# Minibinder design for a Thiocapsa marina HEAT-repeat protein

The target is the PBS lyase HEAT domain repeat-containing protein of Thiocapsa marina, possibly a single domain of it.

Target sequence: MGGFLVTPSMVIKCLAAIALGESRLDGALDLVRARWNAEPVKRGAAAHLSLRAAALHRSEAALDWLVSFVGDADRASEHVAIAELGAYRNNARQRKRLRGVVAERGNPRLGAANAKAFPPPTPGT

Starting minibinder sequence: GRRRYRVIVLELFPAKKGKPSSIEVFVYEVERLEDAPDLISKKYGIPPDFKRKPVRRGRLSESLRRPRPRSYEVFVRVVDGKPFIIVIGEYRVR

In silico complex, binder last:
Amino acid sequence: MGGFLVTPSMVIKCLAAIALGESRLDGALDLVRARWNAEPVKRGAAAHLSLRAAALHRSEAALDWLVSFVGDADRASEHVAIAELGAYRNNARQRKRLRGVVAERGNPRLGAANAKAFPPPTPGT
Amino acid sequence: GRRRYRVIVLELFPAKKGKPSSIEVFVYEVERLEDAPDLISKKYGIPPDFKRKPVRRGRLSESLRRPRPRSYEVFVRVVDGKPFIIVIGEYRVR
Repeated sequence: MGGFLVTPSMVIKCLAAIALGESRLDGALDLVRARWNAEPVKRGAAAHLSLRAAALHRSEAALDWLVSFVGDADRASEHVAIAELGAYRNNARQRKRLRGVVAERGNPRLGAANAKAFPPPTPGT
Repeated sequence: GRRRYRVIVLELFPAKKGKPSSIEVFVYEVERLEDAPDLISKKYGIPPDFKRKPVRRGRLSESLRRPRPRSYEVFVRVVDGKPFIIVIGEYRVR
């Protein structure tokens, strides 16, 4: 059995990003954000893995960071951020927060993405 | 198809202020799942009796290419203040 210090595989990069977010270690979010900042292609799968990792981290700071993409006019990241925030669709506070941010933007495409990621809740629940 | 297990270890290195500043990624393969704890313990000093309480099990099927692995588990351990994240991914070949 042998070990490798660095692997170039996108599959390995994906697993590492997911694991970093799921670890919920205090400093992991800083590494996630640094990773995103360092990616030269923000619309690429590699950059989007950082947004997925933040959604998995679940800290308030991670969610604030994701929501900041929705409030910013950077359109490629905003749709991915909305999709990742959909993991919180059953959280009334996050649902209300995201609806407000999207309404401030006044962009119909964002409204549609929000509705897709946060479908109407089931009555009585 | 035979099952293989890929063991990925993320070793987090703190900056001077105690926050992680970098990650080293190590990749191993084992034929049996039960071989992974002993390998990890020997290589990193992580107790070999860590229970398989994954932080998450999942697939790479959403917005990413998904042929490998089919499923994975994530474990977190801290040894002498140094955090390790361990991913065990199950693959089937042929």

All structures and binding outcomes described here are computational predictions, and none comes from an assay.

## The binder's third and fourth strands and their neighbors

The first candidate makes the substitutions L60F and V74Q in the starting binder, which serves as the working design, and predicted binding is about unchanged. On strand 3, L60 lies against the target's C14 and L15, while F60 keeps only L15. On strand 4, Q74 preserves the valine's contact with the target's A19 and adds a hydrogen bond to its backbone. The pose shifts, however, and binder Y72 loses the target's I18, so gains and losses may cancel. Neither substitution is kept.

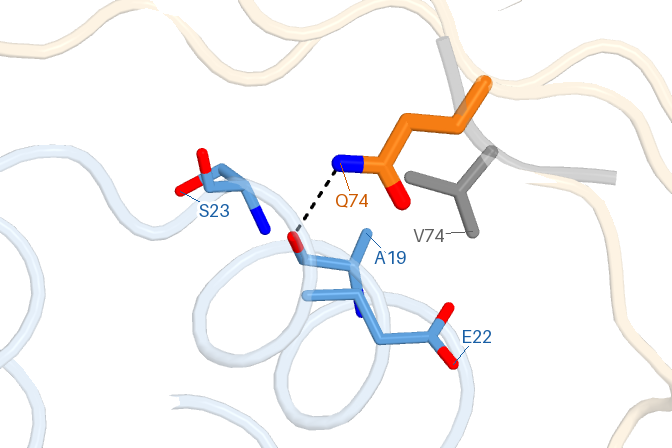
V74Q is shown near the target's A19, E22 and S23, with the old side chain in gray, the new one in orange and target residues in blue. Only one of the repeated predictions is pictured each time, with dashes for its possible hydrogen bonds; some don't hold up in repeat predictions, and the text doesn't count them.

Pairing L60F with P83L also leaves predicted binding level. This time F60 reaches the target's I18 as well as C14 and L15, and L83 on strand 5 rests on the target's L25, which the proline only grazes. The added hydrophobic contact brings no evident benefit, and the working design stays as it is.

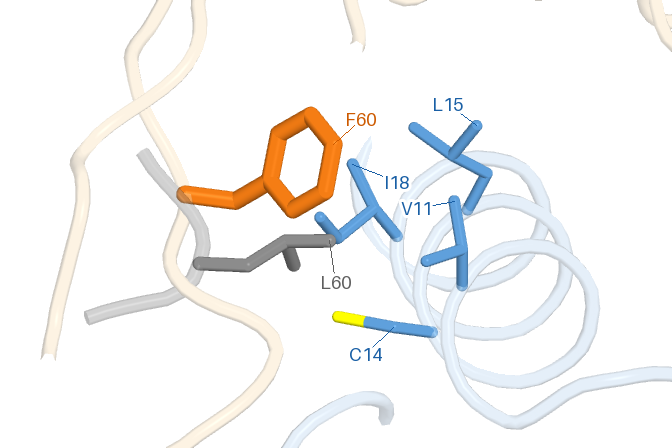
L60F is shown with the target's V11, C14, L15 and I18.

V55A, on strand 3, makes no appreciable difference to predicted binding. The valine just brushes the target's E22 and the alanine has no stable contact, so there is probably little here to lose. V55 remains.

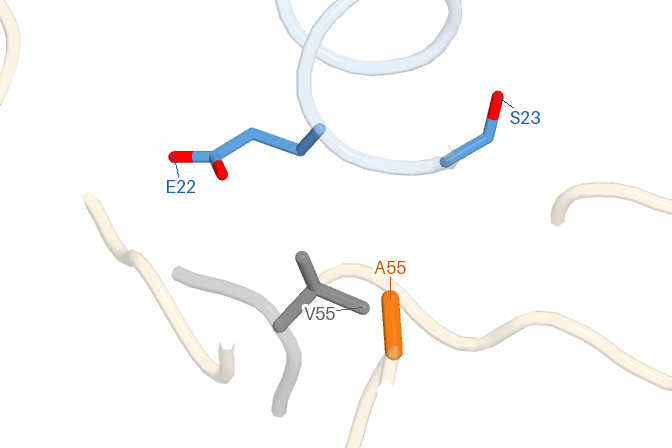
V55A is shown beside the target's E22 and S23.

Together, I23L and R56K are predicted to boost binding. On strand 2, I23 touches the target's L20 and L31, whereas L23 touches only L31, and nearby binder S21 now meets L31 too. K56 still lies along the target's E22 but lacks the arginine's salt bridge. A better fit around L31 is conceivable, though the contacts do not clearly explain the gain and neither substitution can be credited alone. Both enter the working design.

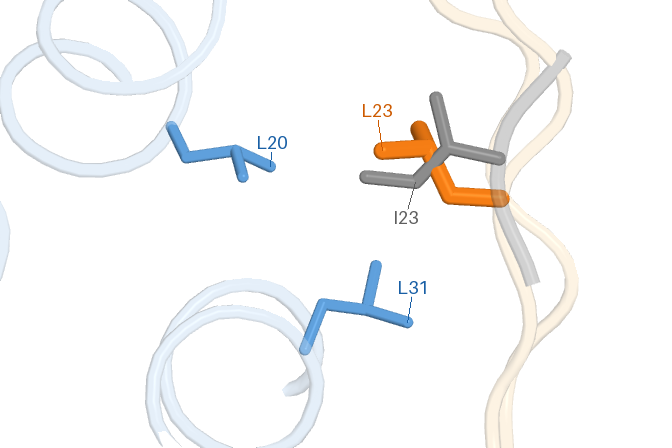
I23L is shown with the target's L20 and L31.

## The binder's second strand and the wider sheet

S22V is predicted to diminish binding. The serine, on strand 2, makes only glancing contact with the target's L31, and with valine the complex has no reliable pose. So faint a contact does not account for the loss. The binder may depend on a small or polar residue here for its local shape, and S22 stays.

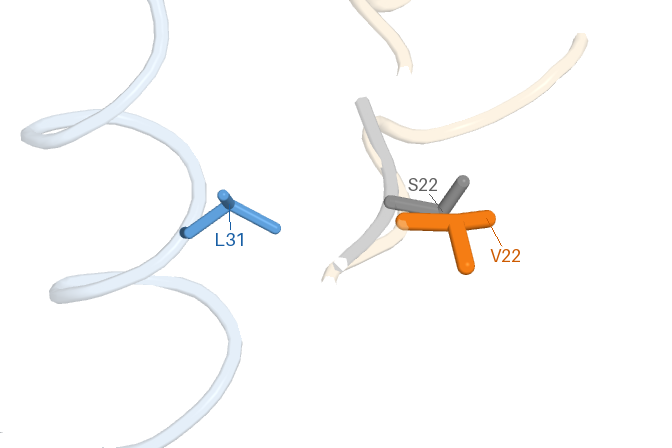
S22V is shown near the target's L31.

Predicted binding also falls with F26P and V87I. In the working design, F26 on strand 2 rests on the target's L5, and V87 on strand 5 on the target's A19. The candidate cannot be placed with confidence. Proline lacks a backbone NH and often disrupts strands, while isoleucine could crowd A19, so either might be responsible. The pair is dropped.

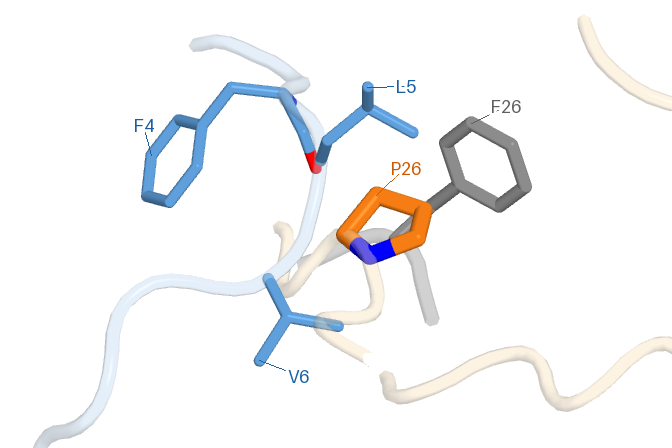
F26P is shown near the target's F4, L5 and V6, with the candidate laid onto the earlier design's pose.

The candidate carrying V25W and V27K, both on strand 2, is predicted to diminish binding and is set aside. V25 lightly touches the target's F4, L5, V6 and I12, whereas the bulkier W25 presses on P8 and I12. K27 still meets the target's I12, but the backbone-to-backbone hydrogen bond between V27 and the target's F4 disappears. Binder I85 also loses the target's L25. The larger side chains may push the strand away from the target's N-terminal segment.

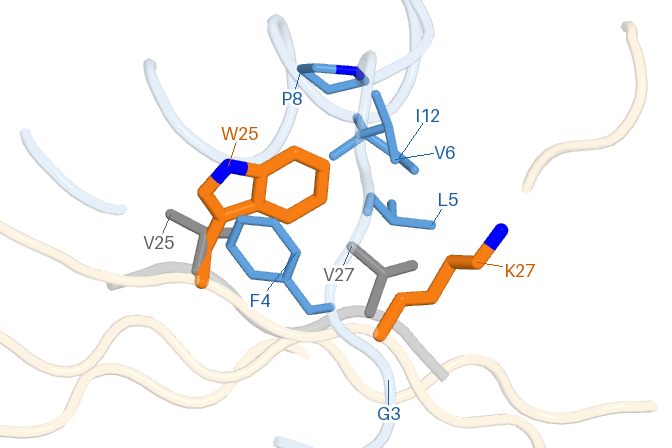
V25W and V27K are shown with the target's G3, F4, L5, V6, P8 and I12.

Combining L10V with R66L is likewise predicted to diminish binding, and neither is adopted. L10, on strand 1, spans the target's A16 and L20, while R66 sits in a loop with no lasting target contact. No dependable pose emerges for the candidate. A shorter valine could leave a gap against the target helix, although an effect of removing the loop's charge cannot be excluded.

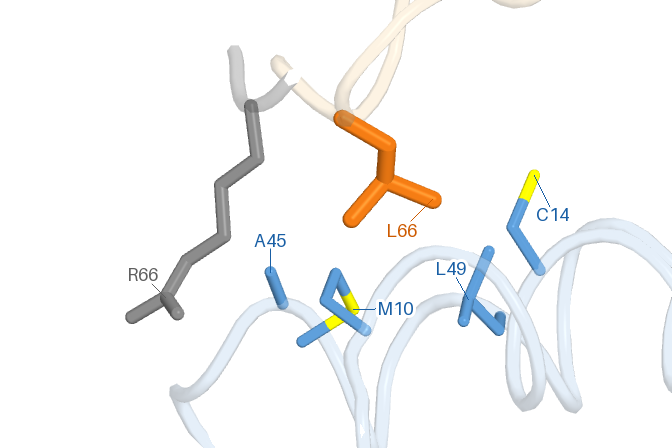
R66L is shown near the target's M10, C14, A45 and L49, with the candidate laid onto the earlier design's pose.

V74A with I85Y is predicted to diminish binding severely. V74 covers the target's A19, and I85 on strand 5 nestles among the target's A19, L20, S23 and L25. The candidate's pose is too uncertain to supply new contacts. Alanine plausibly leaves a hollow while tyrosine overfills the neighboring site, but their effects cannot be separated. The working design retains V74 and I85.

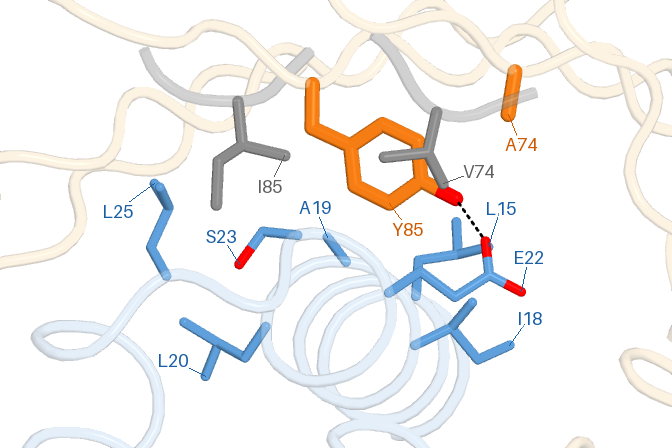
I85Y and V74A are shown with the target's L15, I18, A19, L20, E22, S23 and L25.

## The binder's loop beside target L31

With S21I and K56R, predicted binding holds steady. I21 adds the target's G27 to the serine's contact with L31. R56 recovers the salt bridge to the target's E22, but also comes close to the like charge of the target's R24, which may offset the attraction. Neither substitution is carried forward.

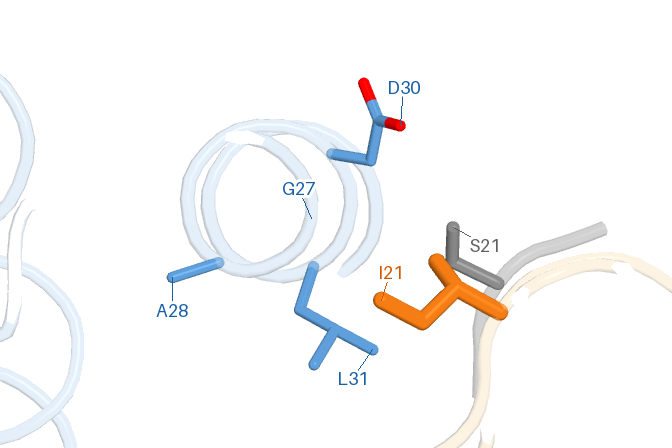
S21I is shown with the target's G27, A28, D30 and L31.

S21P alone is predicted to boost binding. Where the serine meets only the target's L31, the proline lies against D30, L31 and A34. Elsewhere, binder L12 picks up the target's A28, and binder E24 the target's L5. Since isoleucine brought no net gain in the preceding pair, proline's ring shape and its stiffening of the loop may matter more than hydrophobicity alone. P21 joins the working design.

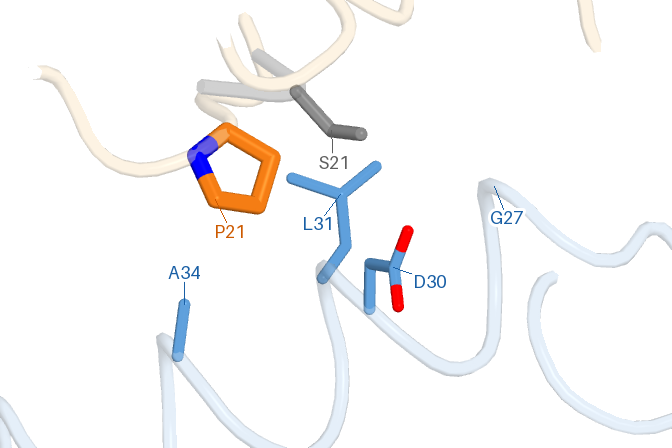
S21P is shown with the target's G27, D30, L31 and A34.

## Around the target's N-terminal segment and first helix

A boost in binding is predicted for E29Y with P69E. On strand 2, E29 has no stable target contact, and Y29 only skims the target's I12. On strand 4, P69 grazes the target's L15, and E69 grazes both V11 and L15. Binder R6 gains contact with the target's I12, while binder E24 and F26 lose the target's L5 and binder Y28 loses the target's G2. These light contacts leave the improvement largely unexplained, and it belongs to the pair. Both become part of the working design.

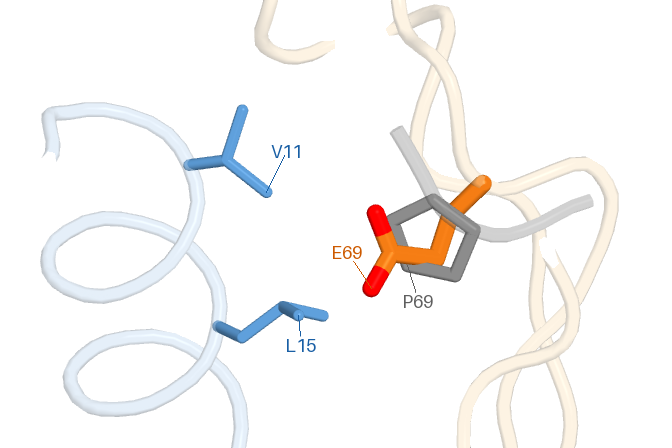
P69E is shown beside the target's V11 and L15.

V55K and L60Q have little net effect on predicted binding and are not retained. K55 gives up the valine's faint touch on the target's E22, and Q60 gives up the leucine's contact with the target's L15. The pose moves: binder P67 settles on the target's L15 and I18, binder R68 meets the target's V11, and binder K56 leaves E22. The new contacts may compensate for those lost.

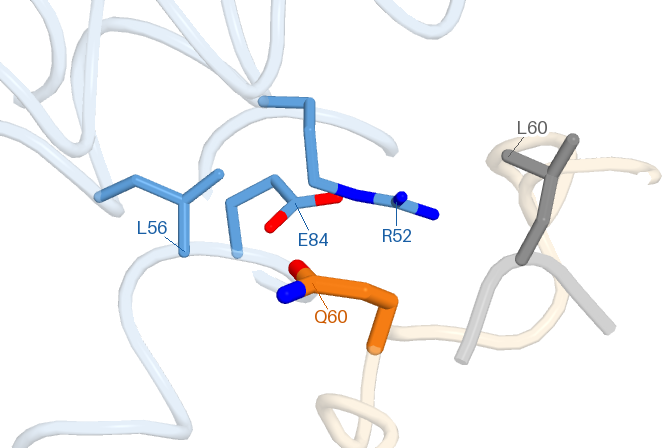
L60Q is shown near the target's R52, L56 and E84, with the old binder laid onto the new pose.

Predicted binding is much the same after R6L and L64F. On strand 1, R6 lies against the target's I12, whereas L6 only brushes I12 and L15. In the loop, F64 adds the target's M10 to the leucine's contacts with V11 and C14, and binder V87 gains the target's L15. Extra hydrophobic coverage again yields no net advantage, so the working design is unchanged.

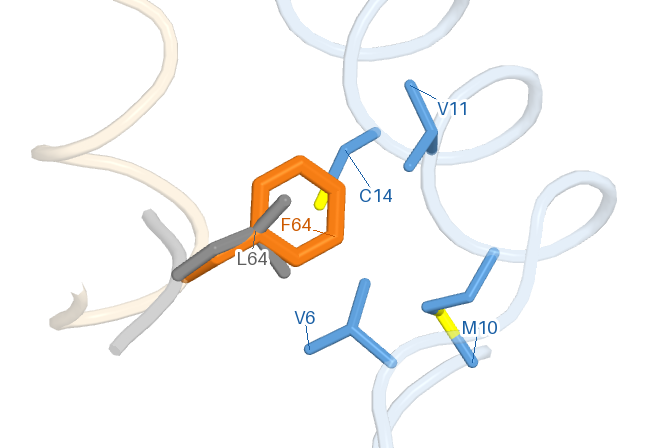
L64F is shown with the target's V6, M10, V11 and C14.

E24V together with E62A neither boosts nor diminishes predicted binding to any clear degree. On strand 2, E24 touches the target's F4, and V24 touches the target's G2 instead. Loop position 62 has no persistent target contact with either side chain. Both sites appear tolerant, and the glutamates stay.

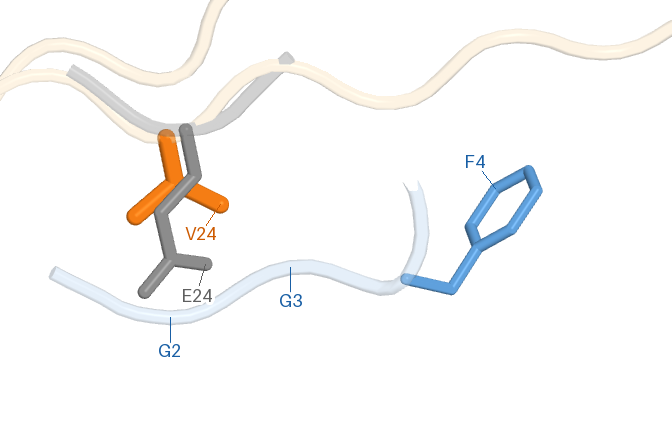
E24V is shown near the target's G2, G3 and F4.

The candidate with E24D and L60K is also predicted to bind about as well as the working design, which it does not replace. D24 loses the target's F4 and K60 loses the target's L15. Meanwhile binder L12, L64 and R65 gain the target's L20, L49 and M10, respectively. Position 60 has now accepted aromatic, polar and charged side chains in paired substitutions, suggesting that its contact is dispensable.

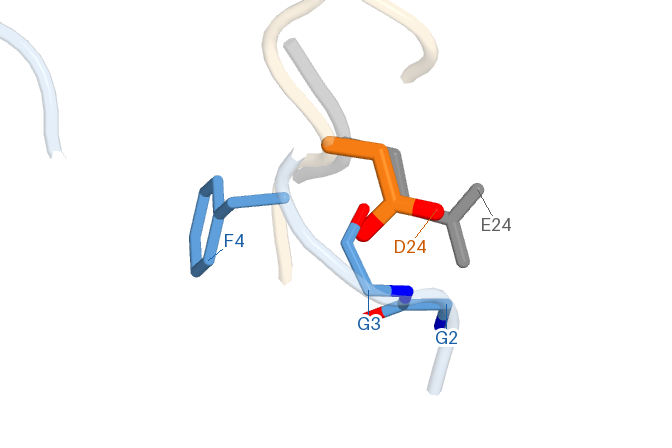
E24D is shown near the target's G2, G3 and F4.

## The binder's surface near target E22

E62V leaves predicted binding essentially where it is. Neither glutamate nor valine makes steady contact with the target from this loop position, consistent with the earlier tolerance of alanine. E62 is retained.

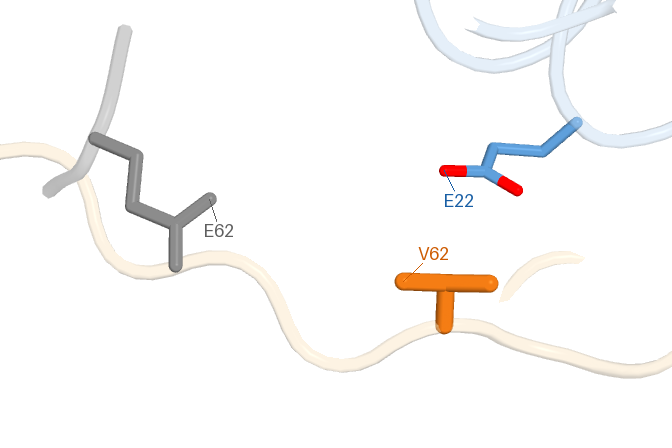
E62V is shown with the target's E22, with the old binder laid onto the new pose.

V74I is predicted to boost binding. Valine contacts only the target's A19, while isoleucine, one carbon larger, reaches I18, A19 and E22. Binder L12 loses the target's A28, apparently at a tolerable cost. A branched hydrophobic side chain seems to fill this spot well, which fits the lack of gain with glutamine and the loss with alanine, although both came with other substitutions. I74 is kept.

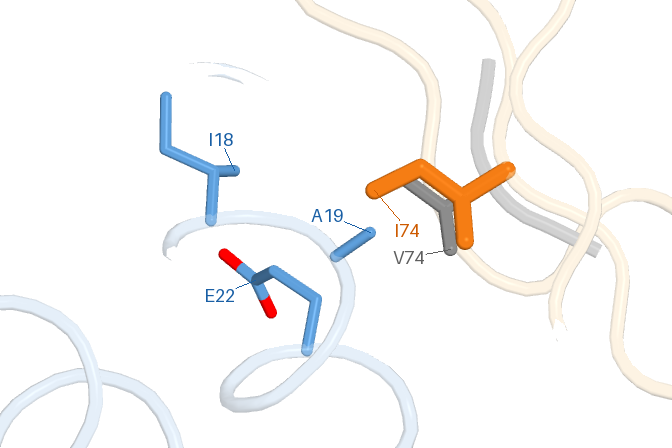
V74I is shown with the target's I18, A19 and E22.

## The interface as a whole

The best design overall carries S21P, I23L, E29Y, R56K, P69E and V74I. It is predicted to bind far better than the starting binder, and its interface is modelled with confidence.

Final sequence: GRRRYRVIVLELFPAKKGKPPSLEVFVYYVERLEDAPDLISKKYGIPPDFKRKPVKRGRLSESLRRPRERSYEIFVRVVDGKPFIIVIGEYRVR

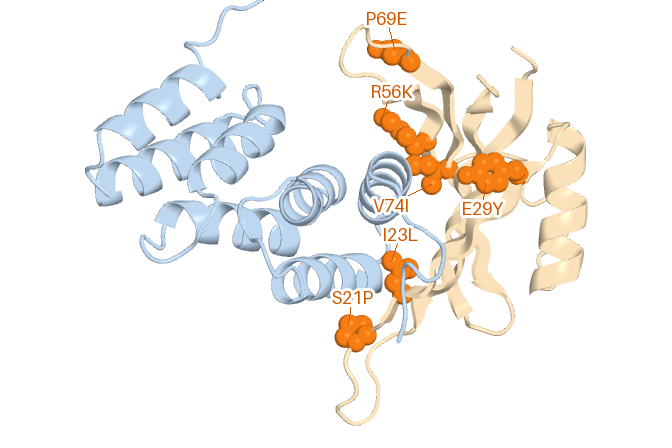
The whole final complex is shown with the target in pale blue, the binder in pale orange and the side chains that differ from the start as orange spheres.

The predictions favor a sheet that presents mostly aliphatic side chains to the target's helical surface from I12 to S23, continuing onto L25 and L31. At one end, binder R6, I8 and V27 cover the target's I12, with binder I8 and Y72 on L15 and Y72 also on I18. In the middle, binder L10 spans the target's A16 and L20, binder I74 fits over I18, A19 and E22, and binder V76 and I85 meet S23 and L25, with I85 also covering A19 and L20. At the other end, binder L12, P21 and L23 gather around the target's L31.

The clearest predicted preferences, each shown by a single substitution, are isoleucine at binder position 74 and proline at 21. L23 with K56, and Y29 with E69, are supported only as pairs. A salt bridge to the target's E22 appears unnecessary, and binder positions 24, 55, 60 and 62 tolerate the side chains tried without a predicted gain.

The predictions argue against valine at binder position 22. With less certainty about the individual cause, they also discourage proline at 26, bulky or charged replacements at 25 and 27, shortening L10 or lengthening V87. Above all, they disfavor shrinking position 74 while placing a large aromatic at 85, where closely fitted aliphatic side chains appear to suit the target best.